# Side-chain swaps in a minibinder against a Marivita acetyltransferase

The target is [ribosomal protein bS18]-alanine N-acetyltransferase from Marivita.

Target sequence: MTPDKMAALMDRAYVEMRPWSAKDIADTLTARHCQALCHAHGFLIVQMVAGEGEILALATDPDAQRQGVASSLVSELIRIATGHNVSRLLLEVASQNQPARAFYASKGFAQVGLRRGYYTLRDGTKDDAVLLSLAIAQGQGGPAPVSQGSDTKSG

Starting binder sequence: GPLEFHVDYSRVKSPEQYARLRELIRRVLRAVRRDDPEAVVAAFRKLKRFAKANGIKFSIDTDGLPILMRRLLDRLHMLDPDYQED

Computed backbone of the complex, before any changes:
């Protein structure tokens, strides 16, 4: 998925928050410690620093809702984080973004911080940033070596 | 510069606290100038621990920084520096 496609997807998926420009996405993905996880109908950008991973963006196609795209991306991130000795995942979300908060709560994320008045929304009002965290326990299910077909088809 | 600290100096109770606070801030600024995220985490956690232990409040202005450093510092400012992994 290209930065242009990611920006377009964010613009469709983000109702209240400003989407990233394609340039900001491209610049982010060239940065050390950053990577994207891509699905046909969504993507996730993560920064891994000092044993912690921060989800910088997660966007899914609104027309593909309830297909488990976001869950699949988060599950793949957990496998990668385990391989990088990452002990927890973090993200921030606007306090009023109840759908995102409900999704992350369903994945076991819990609130660990709050920054009052951090966001200026599209309508000019302020909202708080809620910092959410998920602990990554070693040996938690599913990080078995994965036989992915795409990288092993040389012969 | 591109990272600014705003300290409530009414909570700084001694010249020793002031000097230590200034040194901890300088270490963060140095790590940011070097674009060294690992050093930023280490330096900022030490500053937060000192501030928490001494009841010193501060805020940061990260608007002049590249987006990744801004996200990192804003996250570090929100977190309890003594947070323990599960």
């Amino acid at each position: 998925m290209t930065p242009d496609k990611m920006a377009a997807l964010m613009d469709r998926a983000y109702v209240e928050m400003r989407p990233w420009s394609a340039k900001d996405i491209a610049d982010t993905l060239t940065a050390r410690h950053c990577q994207a996880l891509c699905h046909a109908h969504g993507f996730l950008i993560v920064q891994m620093v000092a044993g912690e991973g921060e989800i910088l963006a997660l966007a899914t196609d609104p027309d593909a809702q309830r297909q488990g795209v976001a869950s699949s991306l988060v599950s793949e991130l957990i496998r990668i984080a385990t391989g990088h000795n990452v002990s927890r995942l973090l993200l921030e979300v606007a306090s009023q973004n109840q759908p995102a908060r409900a999704f992350y709560a369903s994945k076991g994320f819990a609130q660990v911080g709050l920054r009052r008045g951090y966001y200026t929304l599209r309508d000019g009002t302020k909202d708080d940033a809620v910092l959410l965290s998920l602990a990554i326990a070693q040996g938690q299910g599913g990080p078995a070596p994965v036989s992915q077909g795409s990288d092993t088809k040389s012969g | 510069g591109p990272l600014e600290f705003h300290v409530d100096y009414s909570r700084v109770k001694s010249p020793e606290q002031y000097a230590r606070l200034r040194e901890l801030i300088r270490r963060v600024l140095r790590a940011v100038r070097r674009d060294d995220p690992e050093a930023v985490v280490a330096a900022f956690r030490k500053l937060k621990r000192f501030a928490k232990a001494n009841g010193i409040k501060f805020s940061i202005d990260t608007d002049g920084l590249p987006i990744l450093m801004r996200r990192l510092l804003d996250r570090l400012h929100m977190l309890d520096p003594d947070y323990q992994e599960d």

However plausible they seem, all the structures and binding effects described here are computed predictions, not measurements.

1. In the starting binder, Glu38 and Val41 rest against target Ala50, with Glu38 hydrogen-bonding to its backbone, while Met78 lies against target Leu114, Arg115 and Leu131. How does Glu38Val + Val41Gln + Met78Glu affect recognition of the target? Result: Predicted recognition suffers greatly, and the starting design remains the incumbent, the best so far. The variant cannot be placed reliably on the target, so its contacts are unknown. Putting polar or charged groups against nonpolar surfaces may be costly, but no single swap can be blamed.

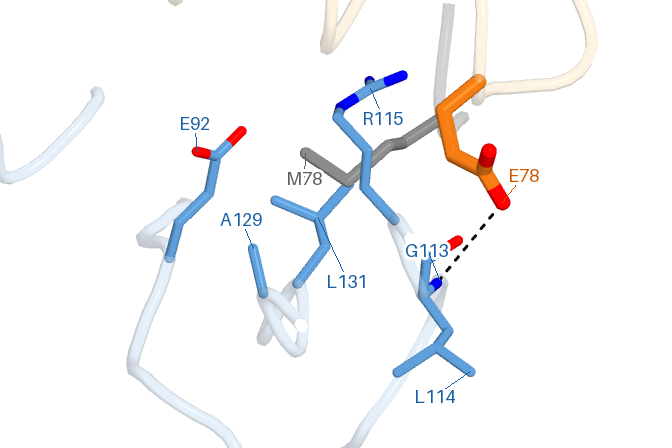
Met78Glu is shown with the old side chain in gray, the new one in orange and target residues, including Leu114, Arg115 and Leu131, in blue. Only one of the repeated predictions is pictured each time, with dashes for its possible hydrogen bonds; the description keeps to bonds found in a majority of the models.

2. Arg75, in the binder's third helix, forms salt bridges with target Glu52 and Glu54 and leans on Leu90. Does Arg75Met weaken or strengthen the binder's grip? Result: It strengthens the predicted grip, and this variant becomes the incumbent. Met75 fits against target Glu54, Leu90 and Leu131, and binder Met78 gains contact with target Glu92. The leucine patch apparently suits a flexible hydrophobic chain well enough to outweigh the lost salt bridges.

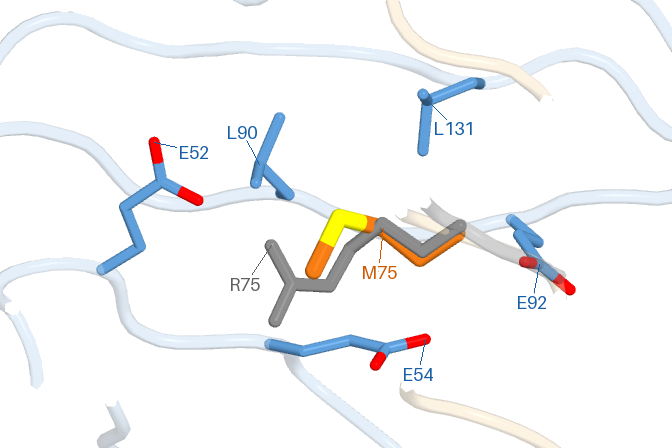
Arg75Met is shown with target Glu52, Glu54, Leu90 and Leu131.

3. Binder Ile60, in the second strand, grazes target Arg115. In the third helix, Leu68 touches target Thr28, Cys34 and Gln47, while Arg71 pairs with target Glu54 and Glu92 and hydrogen-bonds to the Leu56 backbone. Does Ile60Thr + Leu68Pro + Arg71Lys help, hurt or make no difference? Result: It helps predicted binding, and all three swaps are carried forward. Thr60 makes a backbone hydrogen bond to Arg115. Pro68 retains the Thr28 and Cys34 contacts and a backbone hydrogen bond to Gln47. Lys71 rests on Leu56 without arginine's polar bonds, and binder Leu79 loses target Leu90. Smaller side chains may seat the helix more comfortably, though the contacts do not clearly explain the gain.

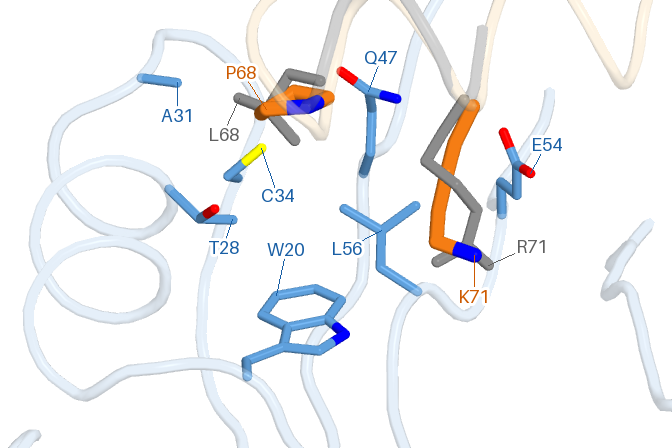
Leu68Pro + Arg71Lys is shown with target Thr28, Cys34, Gln47, Glu54 and Leu56.

4. Pro37, in the binder's second helix, meets target His33 and Val49. Binder His77, in the third helix, has no stable partner, and loop residue Glu85 hydrogen-bonds to target Ser133 and touches Ala135. Would Pro37Leu + His77Asp + Glu85Asp make a stronger or a weaker candidate? Result: Stronger, the prediction suggests, and it becomes the incumbent. Leu37 keeps proline's partners, while Asp77 and Asp85 form salt bridges with target Arg115 and Arg88, respectively. Binder Met78 also reaches target Tyr118 and Ala129. Matching acids to arginines is a plausible benefit, although this step isolates none of the swaps.

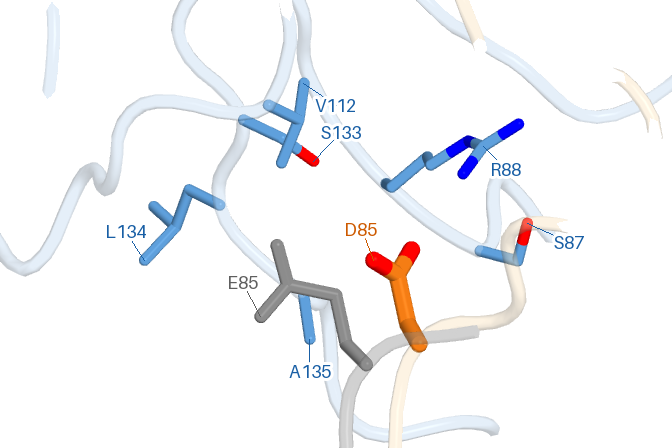
Glu85Asp is shown with target Arg88, Ser133 and Ala135.

5. In the incumbent, Glu38 touches target Val49 and bonds to the Ala50 backbone, while third-helix Ile67 sits against target Trp20 and Asp24. Binder Lys71 touches target Leu56 and now pairs with Glu92. What does Glu38Ile + Ile67Asn + Lys71Arg do to the interaction? Result: It loosens the modelled interaction, so the incumbent stays. Arg71 recovers its bonds to Glu54 and Leu56, but Ile38 and Asn67 only skim the target, and binder Thr60 loses its hydrogen bond. Poorer packing at positions 38 and 67 may outweigh anything arginine adds.

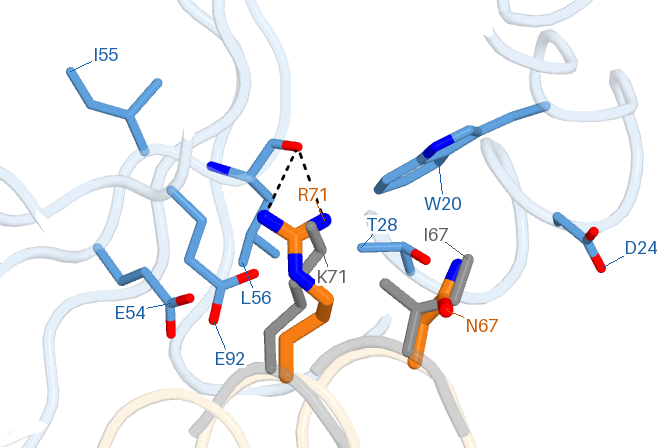
Ile67Asn + Lys71Arg is shown with target Trp20, Asp24, Glu54, Leu56 and Glu92.

6. Asp74, in the binder's third helix, forms a salt bridge with target Arg115 and both touches and hydrogen-bonds to Tyr118. Does Asp74Asn improve recognition? Result: No; predicted recognition is about the same, and the swap is not kept. Asn74 hydrogen-bonds to both partners, although binder Met78 loses contact with Tyr118. A similarly shaped amide seems able to stand in for the acid.

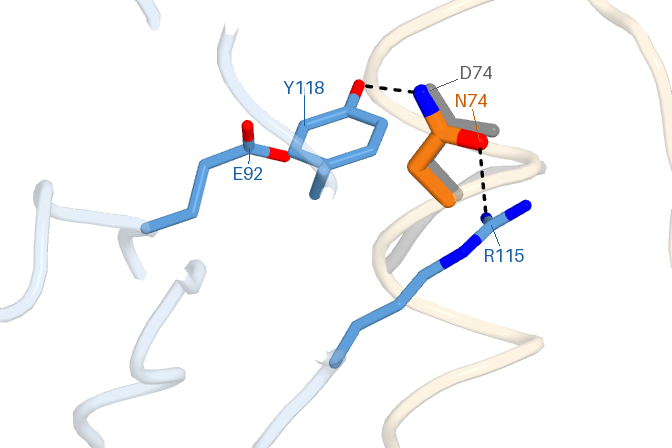
Asp74Asn is shown with target Glu92, Arg115 and Tyr118.

7. Leu21, in the binder's first helix, makes no lasting target contact. Binder Asp74 engages target Arg115 and Tyr118, and loop residue Leu79 lies on target Val112 and Leu131. What effect does Leu21Ile + Asp74Asn + Leu79Met have on recognition? Result: Predicted recognition looks essentially the same, and the incumbent stands. Ile21 stays off the interface, Asn74 bonds to Arg115, and Met79 extends to target Arg88 and Leu90. Binder Met78 trades target Tyr118 for Leu114, and binder Glu38 loses target Val49. Position 79 appears to tolerate another hydrophobic chain.

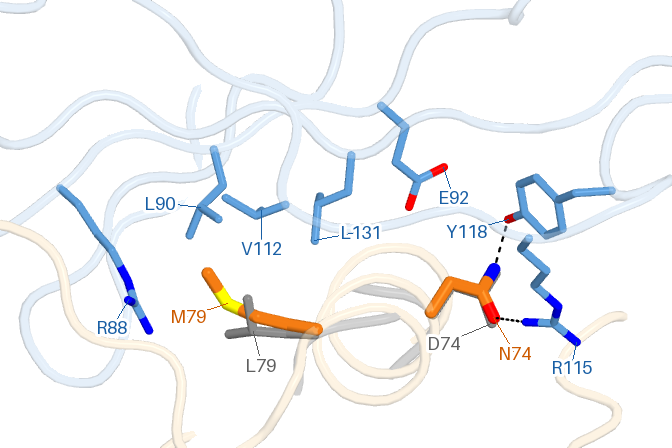
Asp74Asn + Leu79Met is shown with target Arg88, Leu90, Val112, Arg115, Tyr118 and Leu131.

8. In the binder's second helix, Leu37 touches target His33 and Val49, and Arg45 pairs with target Glu52 near the like-charged Arg88. Binder Asp74 bonds to target Arg115 and Tyr118. Does Leu37Phe + Arg45Lys + Asp74Tyr weaken or strengthen the grip? Result: It weakens the predicted grip and is set aside. Phe37 keeps the same partners, but Lys45 loses the salt bridge while staying near Arg88, and Tyr74 touches its neighbours without polar bonds. The binder's Thr60 bond and the contact of Leu79 with target Val112 also disappear. Lost polar pairing is a likely cause, though added bulk could contribute.

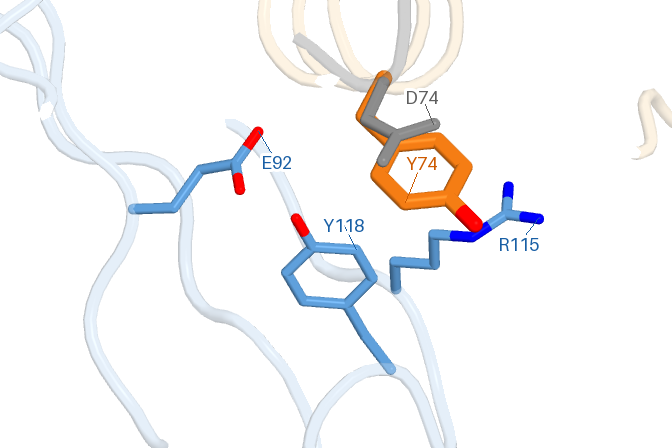
Asp74Tyr is shown with target Glu92, Arg115 and Tyr118.

9. Binder Asp77 and Asp85 pair with target Arg115 and Arg88, respectively, and loop residue Tyr83 lies against target Arg88 and Val112. Is Asp77Glu + Tyr83Asn + Asp85Pro helpful, harmful or neutral? Result: Neutral for predicted binding, leaving the incumbent in place. Glu77 preserves its salt bridge, whereas Asn83 and Pro85 merely brush the target and binder Leu79 loses Val112. Binder Gln84 picks up a hydrogen bond to Arg88. Either this compensates, or the binder's tail contributes little.

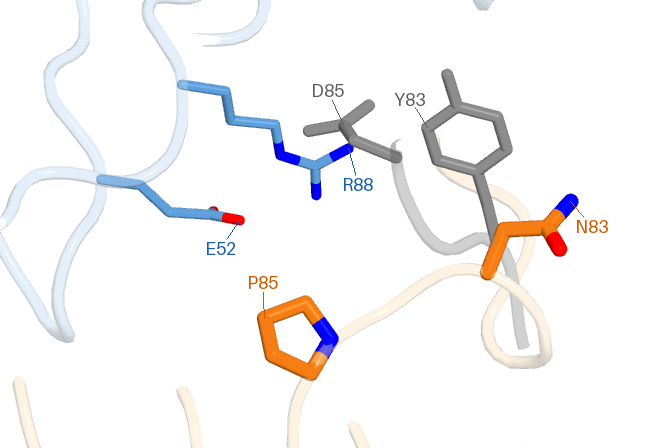
Tyr83Asn + Asp85Pro is shown with target Glu52 and Arg88, with the old binder overlaid on the new pose.

10. Binder Thr60 makes a backbone hydrogen bond to target Arg115. Would Thr60Ile, which restores the starting residue, give a stronger or a weaker candidate? Result: Neither; predicted binding seems equivalent, and Thr60 stays. Ile60 makes only glancing contact with Arg115. The bond therefore looks dispensable, suggesting that the gain in step 3 owes more to position 68, position 71 or both.

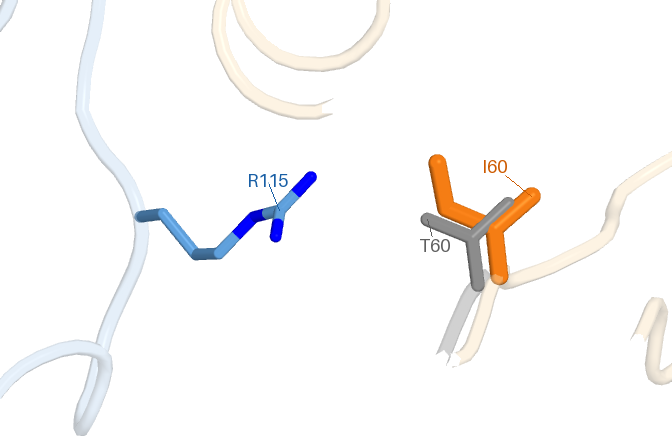
Thr60Ile is shown with target Arg115.

11. Binder Leu37 meets target His33 and Val49, Ile67 meets target Trp20 and Asp24, and Leu79 meets target Val112 and Leu131. What does Leu37Asp + Ile67Val + Leu79Asp do to the interaction? Result: It loosens the predicted interaction, and the incumbent is retained. Asp37 and Val67 keep the same neighbours, while Asp79 gives up Val112 and forms a salt bridge with target Arg88. Binder Asp80 and Tyr83 gain hydrogen bonds to target Val112 and Gln111, but binder Glu38 loses Val49 and Thr60 loses its bond. The new polar links may not repay the cost of putting acids against hydrophobic surfaces.

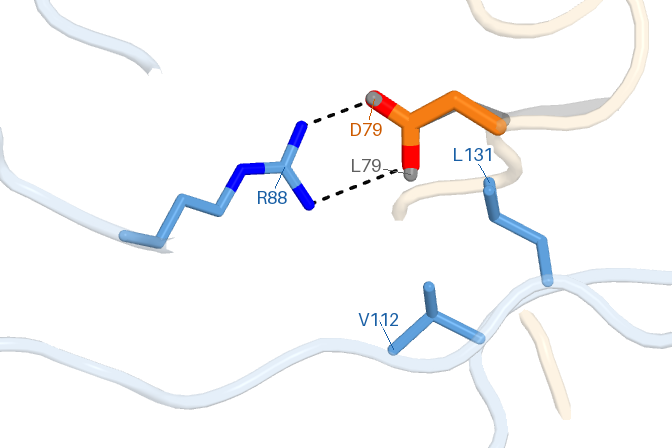
Leu79Asp is shown with target Arg88, Val112 and Leu131.

12. Binder Tyr83 rests against target Arg88 and Val112. Does Tyr83Phe confer better recognition? Result: No; computed recognition is essentially unaffected, and Tyr83 stays. Phe83 keeps the same contacts, so the tyrosine hydroxyl appears to add little.

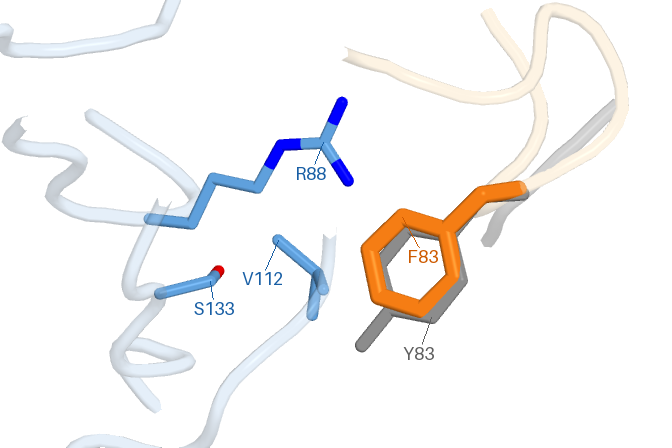
Tyr83Phe is shown with target Arg88, Val112 and Ser133.

13. Met78, at the end of the binder's third helix, nestles among target Glu92, Arg115, Tyr118, Ala129 and Leu131. How does Met78Pro affect recognition? Result: Predicted recognition suffers, and Met78 is retained. Pro78 reaches only Leu131. Binder Leu72 and Met75 gain contacts, while Thr60 loses its bond and Tyr83 loses target Val112. Proline is probably too short to fill this site, and its lack of a backbone amide hydrogen may also disturb the helix.

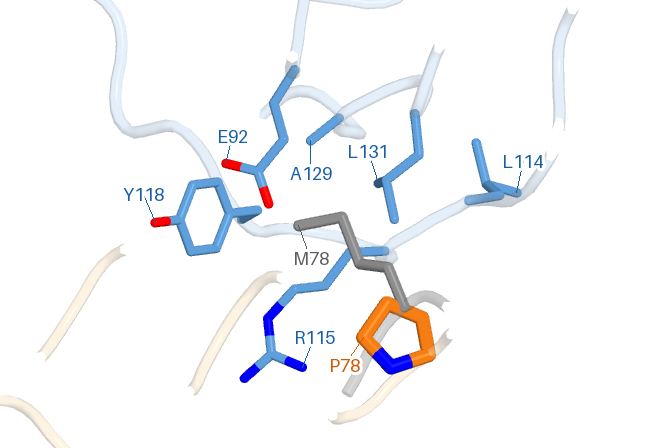
Met78Pro is shown with target Glu92, Arg115, Tyr118, Ala129 and Leu131.

14. Asp61, in the binder's second strand, has no consistent contact with the target. Does Asp61Arg weaken or strengthen the grip? Result: Neither; the predicted grip is essentially unchanged, and the incumbent stays. Arg61 finds no partner either, which probably explains why reversing the charge matters so little.

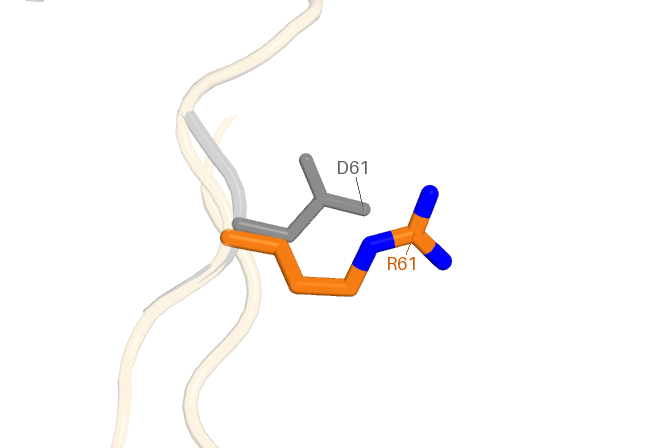
Asp61Arg is shown with no target residue near enough to draw.

15. Binder Ile67 sits against Trp20 and Asp24 of the target. Does Ile67Trp help, hurt or make no difference? Result: It hurts predicted binding badly and is dropped. Trp67 still touches Trp20 but loses Asp24, and the binder's Thr60 bond disappears. These modest changes hardly explain so large a setback, although the bulky ring may keep the helix from seating properly.

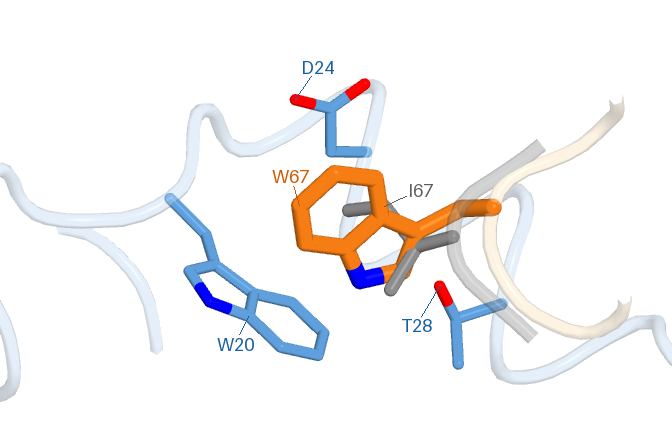
Ile67Trp is shown with target Trp20, Asp24 and Thr28.

16. Binder Leu37 contacts target His33 and Val49, Lys71 engages target Leu56 and Glu92, and Met75 lies across target Glu54, Leu90 and Leu131. Would Leu37Pro + Lys71Ala + Met75Arg be a stronger or a weaker candidate? Result: Weaker, by prediction, so the incumbent holds. Pro37 keeps the same partners, but Ala71 scarcely reaches the target and binder Met78 loses target Tyr118. Arg75 retains methionine's neighbours and regains salt bridges with target Glu52 and Glu54. Step 2 suggests that arginine here accounts for some of the loss, perhaps because burying its charge is costly, and shortening Lys71 may add to it.

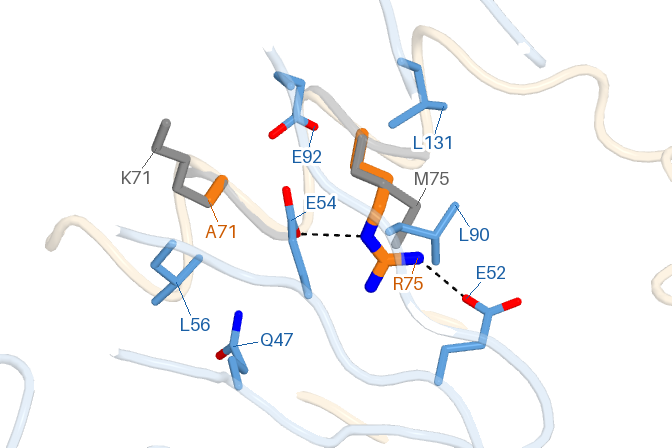
Lys71Ala + Met75Arg is shown with target Glu52, Glu54, Leu56, Leu90, Glu92 and Leu131.

17. Binder Ile67 touches target Trp20 and Asp24, Tyr83 touches target Arg88 and Val112, and Asp85 pairs with that same arginine. What does Ile67Pro + Tyr83Asn + Asp85Pro do to the interaction? Result: It loosens the computed interaction and is not adopted. Pro67 keeps isoleucine's neighbours, while Asn83 and Pro85 have no lasting contacts. Binder Gln84 bonds to Arg88, Leu79 loses Val112 and Thr60 loses its bond. Because the same tail swaps are tolerated in step 9, albeit alongside Asp77Glu, Pro67 is the likeliest cause, perhaps through altered helix geometry.

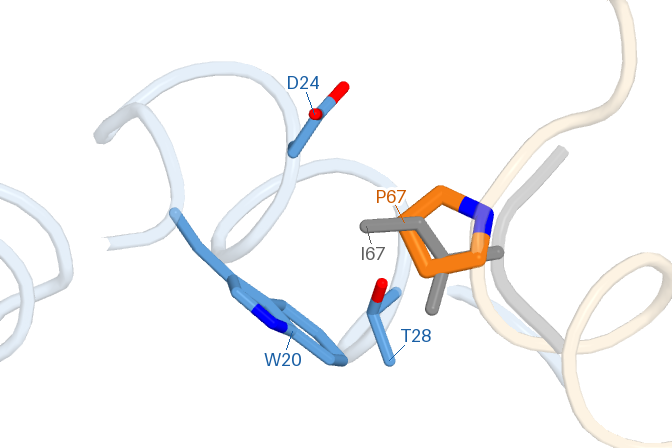
Ile67Pro is shown with target Trp20, Asp24 and Thr28.

The best design overall is the incumbent from step 4, carrying Pro37Leu + Ile60Thr + Leu68Pro + Arg71Lys + Arg75Met + His77Asp + Glu85Asp. Its predicted binding is far better than that of the starting design, and its interface is modelled with confidence.

Final binder sequence: GPLEFHVDYSRVKSPEQYARLRELIRRVLRAVRRDDLEAVVAAFRKLKRFAKANGIKFSTDTDGLPIPMRKLLDMLDMLDPDYQDD

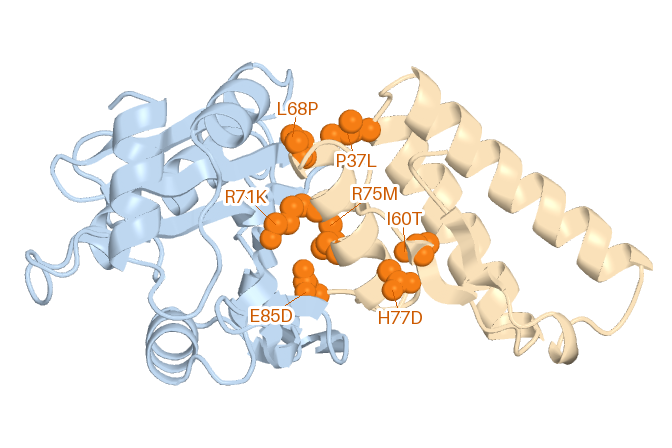
The whole final complex is shown with the target in pale blue, the binder in pale orange and the side chains that differ from the start as orange spheres.

For this target, the predictions favor an interface carried by the binder's third helix. Single swaps give the clearest preferences: methionine over arginine at 75, against target Leu90 and Leu131; methionine over proline at 78, reaching toward target Tyr118 and Ala129; and isoleucine over tryptophan at 67, beside target Trp20. Position 74 accepts aspartate or asparagine, both small hydrogen-bonding partners for target Arg115 and Tyr118.

Less certainly, because the evidence comes from combined swaps, the predictions favor binder Pro68 with Lys71, an acid at 77 facing target Arg115, and leucine or methionine at 79. In the second helix they favor Leu37, Glu38 and Val41 around target His33, Val49 and Ala50, with binder Arg45 paired to target Glu52. Binder positions 60, 61, 83 and 85 look tolerant of the changes tried.

The predictions argue against great bulk at 67, proline at 67 or 78 and, more tentatively, acids at the hydrophobic positions 37, 78 and 79. On this surface, an extra salt bridge is no dependable substitute for a well-fitted nonpolar side chain.